The target is a DUF4258 domain-containing protein from Archangium violaceum. Its site combines an N-terminal loop with a neighbouring helical surface, and the binder designed against it was a nanobody.

Target sequence: MSPQPLSEGYSLSQHAQQRMRMRGIPLEAVCAALWYGRVVRTRDAEFYVIGHQEIRRYAHEGIDLTAYEGVHVVCTDEGHILTVYRNRDLSHLRPRRYRSHWHHRGQR

Starting nanobody: QVQLVESGGGLVQAGGSLRLSCAASGFTSSILEEAWYRQAPGKEREWVAAILTFLGSTKYADSVKGRFTISRDNAKNTVYLQMNSLKPEDTAVYYCYVLTYRTYWGQGTQVTVSA

All structures and effects described here came from computation, not from experiments. Residues are numbered sequentially along each chain, without an antibody numbering scheme.

In the starting model, the nanobody's CDR2 loop gathered around target W35 and Y36, CDR1 reached target L27 and E28, and CDR3 ran along the N-terminal loop.

## Variant 1: Charges in CDR2

L52E and K59Y together were predicted to weaken binding greatly relative to the starting design. Binder L52 had rested against target C31 and W35, while K59 formed a salt bridge with target E8. With that hydrophobic contact and charge pair gone, the nanobody adopted a different pose, placing both new residues against target Y85.

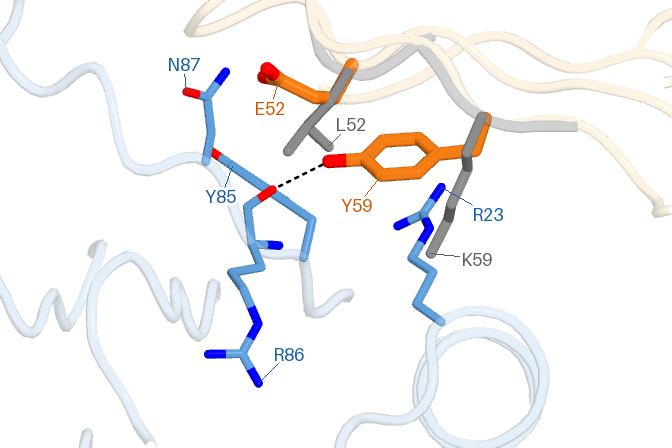
L52E and K59Y near target R23 and Y85, with the old binder laid onto the new pose, old side chains gray, new ones orange and target residues blue. Here and below, any dashes link polar atoms that lie close in one sampled model; the text counts only contacts that most of the models share.

## Variant 2: Conservative swaps

Predicted affinity fell sharply with I51L, S57N and Y97F. Binder S57 and Y97 had hydrogen-bonded to target Y36 and the target P5 backbone, respectively. Removing their hydroxyls may have mattered, but no reliable pose emerged to show how.

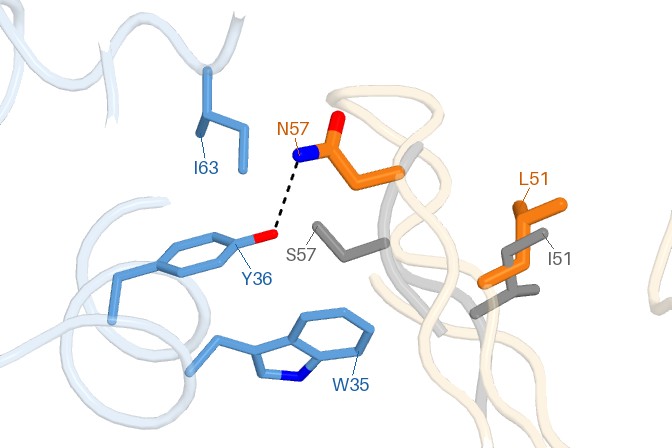
S57N and I51L with target W35, Y36 and I63.

## Variant 3: Across the CDRs

The combination of L32S, L52F and Y101W was predicted to strengthen binding and became the best design so far. Binder Y101 had made a backbone hydrogen bond to target Q4; in the shifted pose, the larger tryptophan lay against target Q17, M20, R21, P26 and L27. Binder F52 also covered more helical surface, while S32 kept the leucine's partners. The broader aromatic contacts probably helped, though no mutation was isolated.

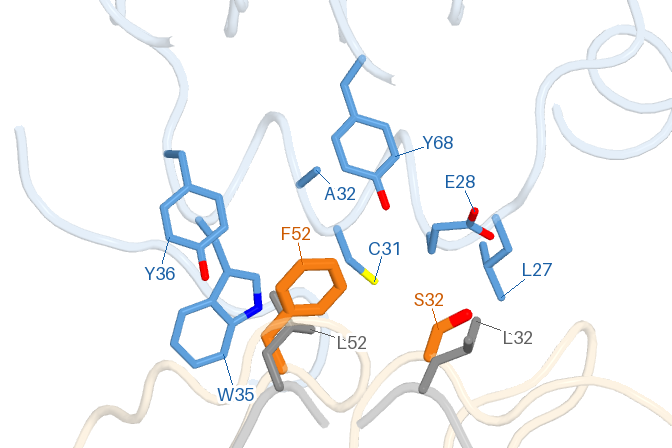
L52F and L32S beside target L27, E28, C31 and W35.

## Variant 4: Aliphatic side chains

With E33I and the reversion F52L, predicted affinity rose, and both were carried forward. Binder E33 had hydrogen-bonded to the target's N-terminal loop and W35. Isoleucine instead nestled against target C31, L34 and W35, a hydrophobic patch that plausibly suits it better than a charge. Binder L52 retained target C31, W35 and Y36, and a shift in pose let framework Y37 hydrogen-bond to the target backbone at L6 and G9.

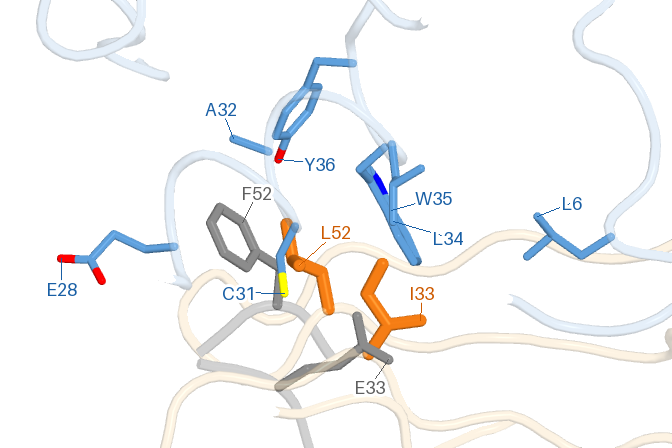
E33I and F52L with target C31, L34 and W35.

## Variant 5: A ring in CDR1

I33Y was predicted to be deleterious. The tyrosine touched target L6 and W35 but gave up C31 and L34, and the pose moved, breaking binder Y37's bonds to the target backbone. The ring may have been too bulky for the space isoleucine occupied.

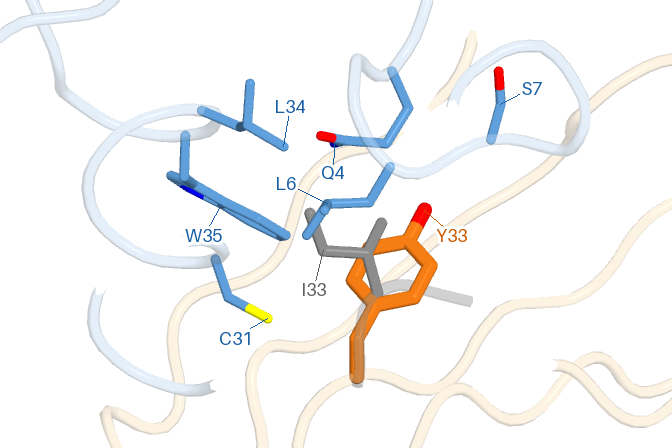
I33Y among target L6, C31, L34 and W35.

## Variant 6: Positions 57 and 100

Pairing S57F with T100S lowered predicted affinity steeply. Binder F57 reached target Y36 and I63 but lost serine's contact with target W35 and its hydrogen bond to Y36. Binder L55 also left target Y36, whereas position 100 only grazed the target before and after.

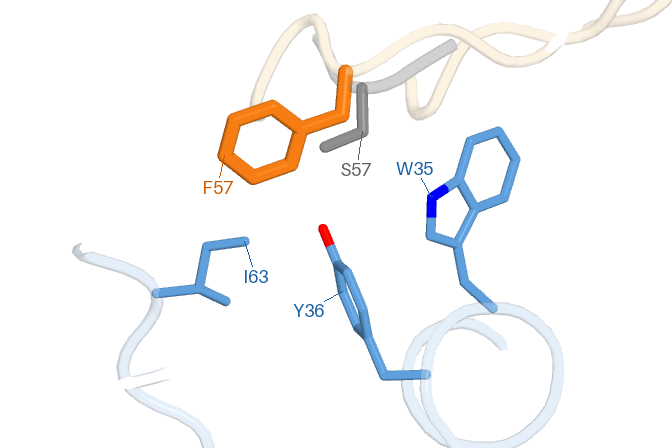
S57F beside target W35, Y36 and I63.

## Variant 7: Larger side chains

S32V, K59R and Y97W were jointly predicted to weaken binding. Binder V32 gained helical contacts and R59 held on to target W35, but W97 lost the tyrosine's hydrogen bond to the target Y10 backbone. Binder Y37's bonds to that loop also disappeared as the pose shifted, suggesting that losses there outweighed gains on the helix.

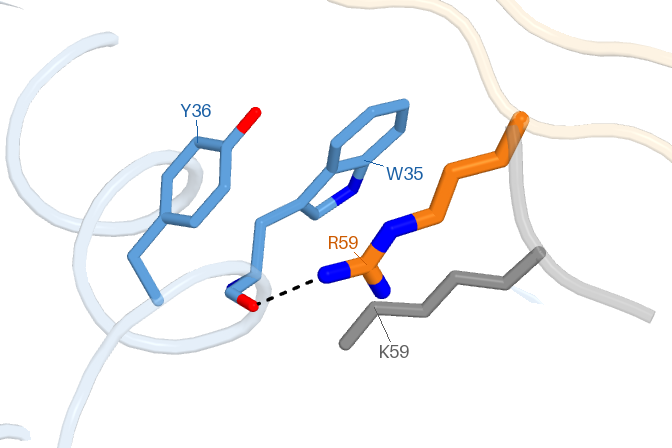
K59R next to target W35 and Y36.

## Variant 8: Removing a methyl group

T100S alone was predicted to be neutral and was not kept. Either side chain merely brushed target L12 and L27. This pointed to S57F as the likely cause of the drop in variant 6.

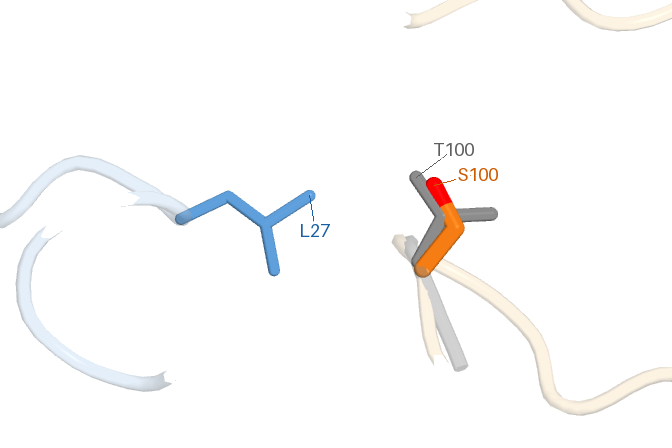
T100S near target L27.

## Variant 9: Positions 33, 58 and 99

Combining I33T, T58F and L99V was predicted to be strongly deleterious. The smaller, more polar binder T33 scarcely reached the hydrophobic patch, V99 traded target Y10 for L6, and F58 found no stable partner. Poorer filling of the interface is a plausible cause, though the individual effects could not be separated.

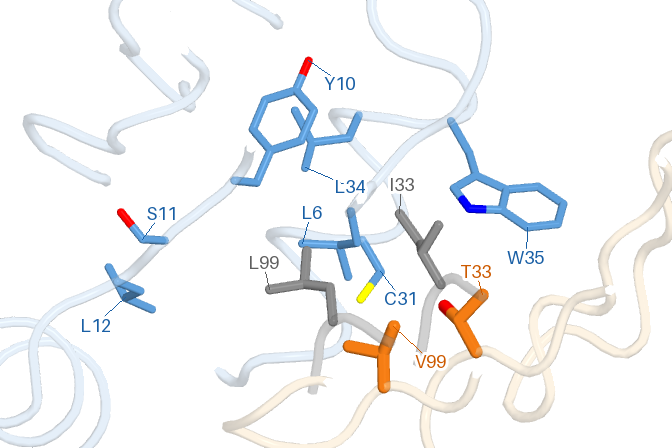
I33T and L99V with target L6, Y10, C31 and W35.

## Variant 10: A leucine isomer

L99I brought a large fall in predicted affinity. Both side chains touched target Y10, and the contacts explain little: binder Y37 lost its bond to target G9, but that also happened in neutral variant 8. Branching closer to the backbone may fit poorly here.

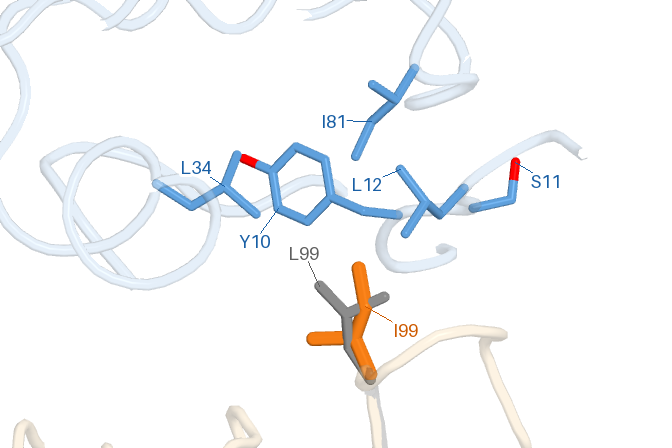
L99I near target Y10, L12 and L34.

## Variant 11: Lysine to arginine

K59R by itself left predicted affinity about the same, so lysine stayed. Arginine preserved the contacts with target W35 and added hydrogen bonds to target S2 and P3, perhaps worth little so near a chain end. The loss in variant 7 therefore more likely involved S32V or Y97W.

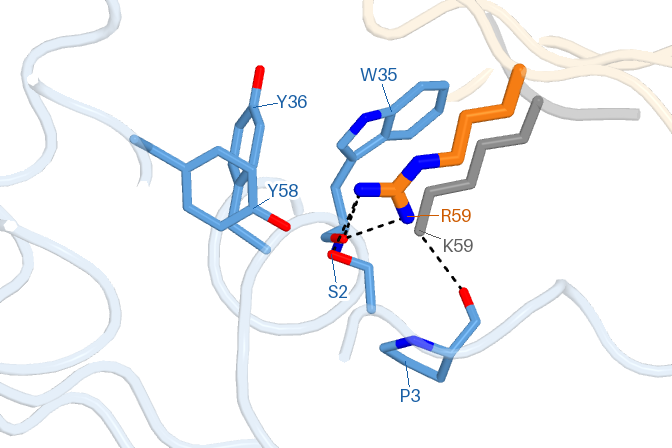
K59R with target S2, P3 and W35.

## Variant 12: A ring in CDR3

L99F was predicted to be beneficial and joined the best design so far. Where leucine had met only target Y10, phenylalanine also reached target S11, L12, V30, C31, L34 and I81. Its ring appeared to fill a largely hydrophobic pocket between loop, helix and strand.

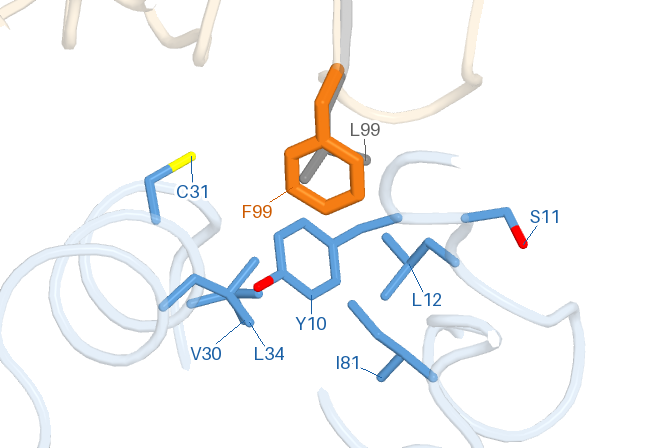
L99F among target Y10, L12, V30, L34 and I81.

## Variant 13: Positions 31 and 99

Predicted binding became much weaker with I31L and F99Y. Binder L31 lost target L27, and Y99 lost target S11, L12 and I81. Burying a hydroxyl in a nonpolar pocket is usually costly, although I31L may share responsibility.

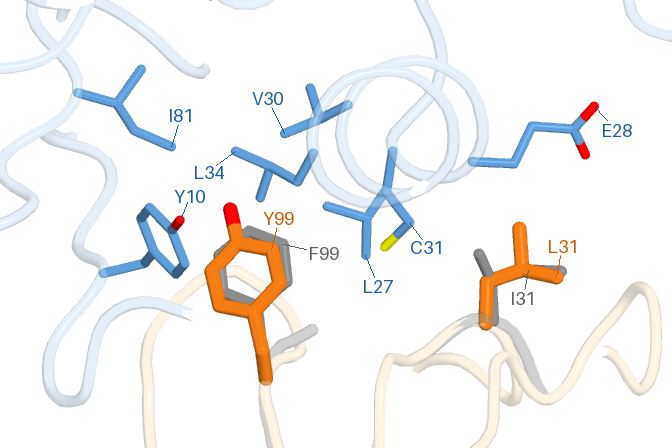
F99Y and I31L with target Y10, L27, E28 and L34.

## Variant 14: Tyrosine in a new background

I33Y, now alongside binder F99, lowered predicted affinity. Tyrosine again kept target W35 while losing C31 and L34, and binder I31 came away from target L27 and E28. Seeing this in both backgrounds supported the idea of a shape mismatch.

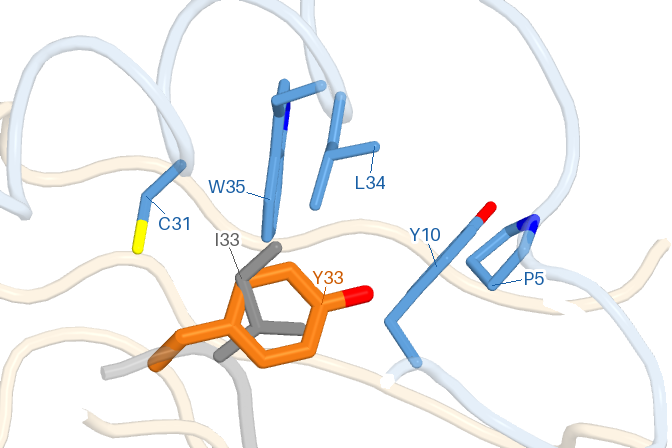
I33Y beside target C31, L34 and W35.

## Variant 15: Leucine and proline in CDR2

I51L with S57P was predicted to weaken binding severely. Binder position 51 stayed at the fringe, while P57 touched target I63 in place of W35, and binder L52 lost target C31. Proline restricts the backbone and may have distorted CDR2, but an effect of I51L cannot be excluded.

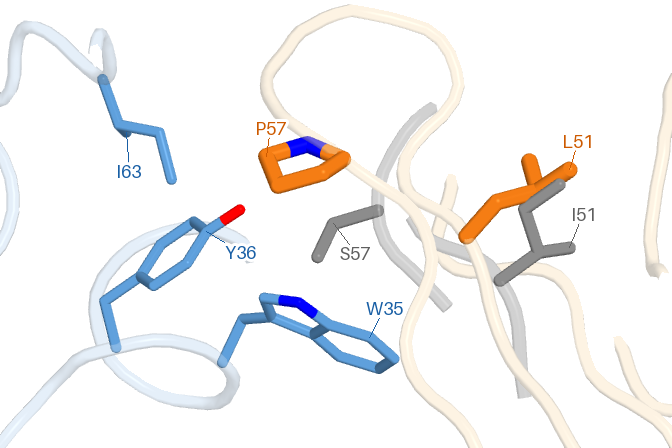
S57P and I51L near target W35, Y36 and I63.

## Variant 16: Tryptophan and aspartates

Predicted affinity dropped heavily with I33W, I51D and Y97D. Binder W33 kept the hydrophobic patch and added target Y10, but the pose shifted and neither aspartate made a lasting contact. Losing binder Y97's hold on target G9 and Y10 probably contributed, as might crowding by the tryptophan.

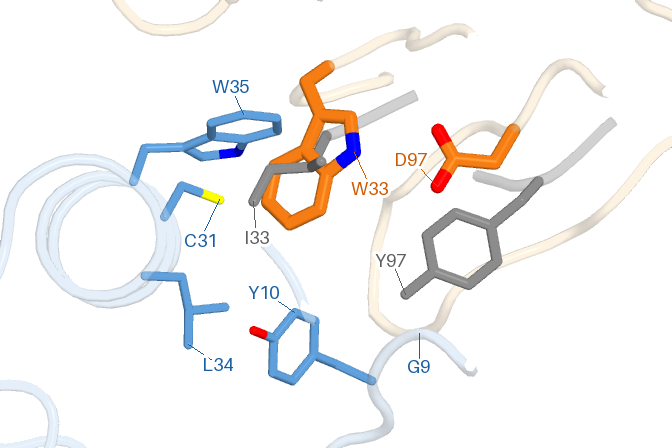
I33W and Y97D with target G9, Y10, L34 and W35.

## Variant 17: Leucine at position 57

S57L made little difference to predicted binding and was not adopted. Like serine, leucine lay against target W35, although binder L52 and L55 lost some helical contacts. Serine's hydroxyl thus seemed dispensable here, and the earlier trouble with phenylalanine and proline may have reflected their shapes.

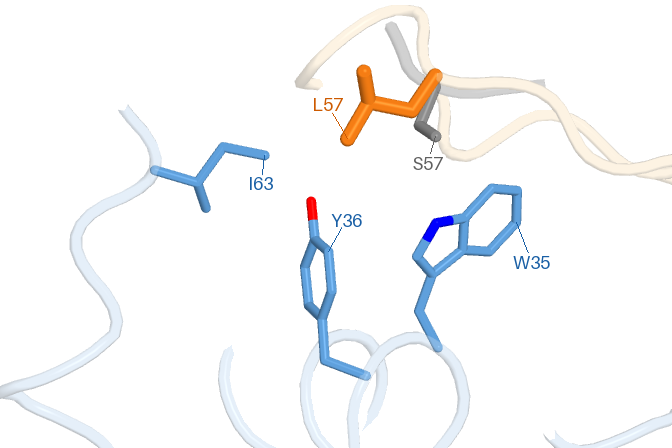
S57L beside target W35, Y36 and I63.

## Variant 18: Positions 31, 52 and 99

Together, I31F, L52P and F99L were predicted to be highly deleterious. Each reduced hydrophobic contact: binder F31 lost target L27, P52 kept only target W35, and L99 touched only target Y10. The reversion at 99 undid the gain of variant 12 and probably explains part of the fall.

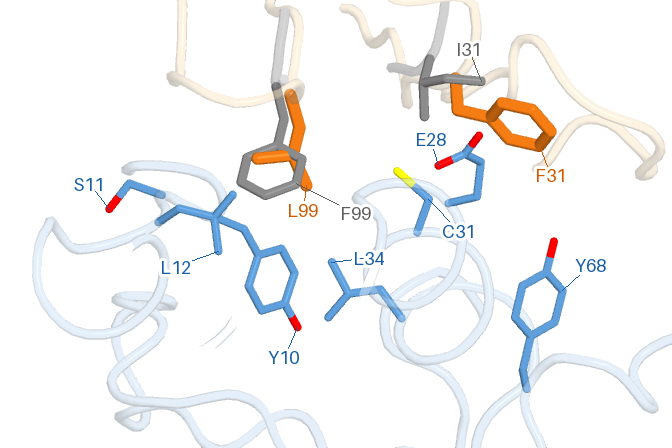
F99L and I31F with target Y10, L12, E28 and L34.

## Variant 19: Positions 52, 57 and 97

L52F, S57D and Y97L gave far lower predicted affinity. Binder F52 added target A32 and D57 hydrogen-bonded to target W35 and Y36, but L97 lost the bond to the target Y10 backbone. That loss, or the cost of partly burying aspartate's charge, may have outweighed the new contacts.

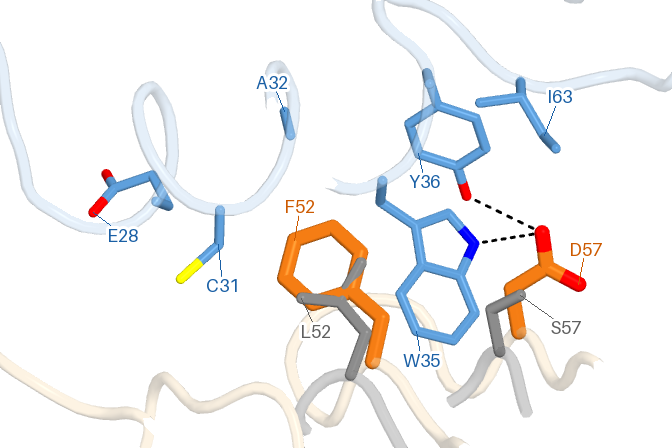
L52F and S57D near target C31, A32, W35 and Y36.

## What this target wants

The best design overall was variant 12, carrying L32S, E33I, L99F and Y101W. It had a confidently modelled interface and was predicted to bind far more strongly than the starting nanobody.

Final sequence: QVQLVESGGGLVQAGGSLRLSCAASGFTSSISIEAWYRQAPGKEREWVAAILTFLGSTKYADSVKGRFTISRDNAKNTVYLQMNSLKPEDTAVYYCYVFTWRTYWGQGTQVTVSA

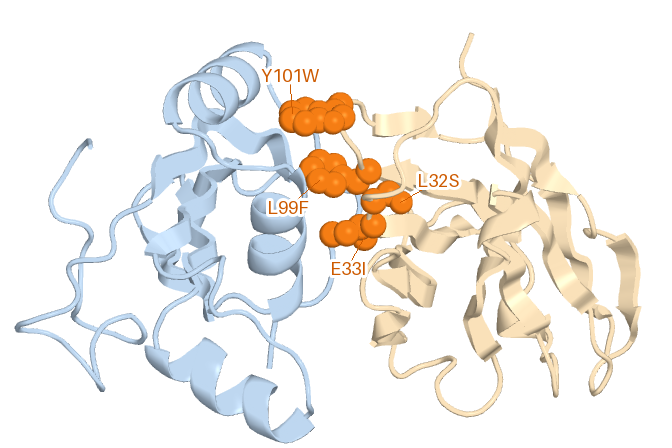
The whole final complex, with the target pale blue, the binder pale orange and side chains that differ from the start as orange spheres.

The predictions favor a closely fitted hydrophobic centre. The clearest case is phenylalanine at binder position 99, in the pocket lined by target Y10, L12, V30, L34 and I81. Isoleucine suits binder position 33, against target C31, L34 and W35. Binder W101 against target Q17, M20 and L27, and binder L52 beside target W35, complete the surface, although their support comes from combined mutations. Along the target's N-terminal loop, the models favor keeping binder Y37 and Y97, which hydrogen-bond to its backbone.

On the binder, the predictions tolerate leucine at 57, arginine at 59 and serine at 100. They argue against tyrosine at 33, isoleucine at 99 and probably phenylalanine at 57. Less directly, they discourage a hydroxyl on the ring at 99, proline or acidic residues at the CDR2 positions tried, and replacing Y97.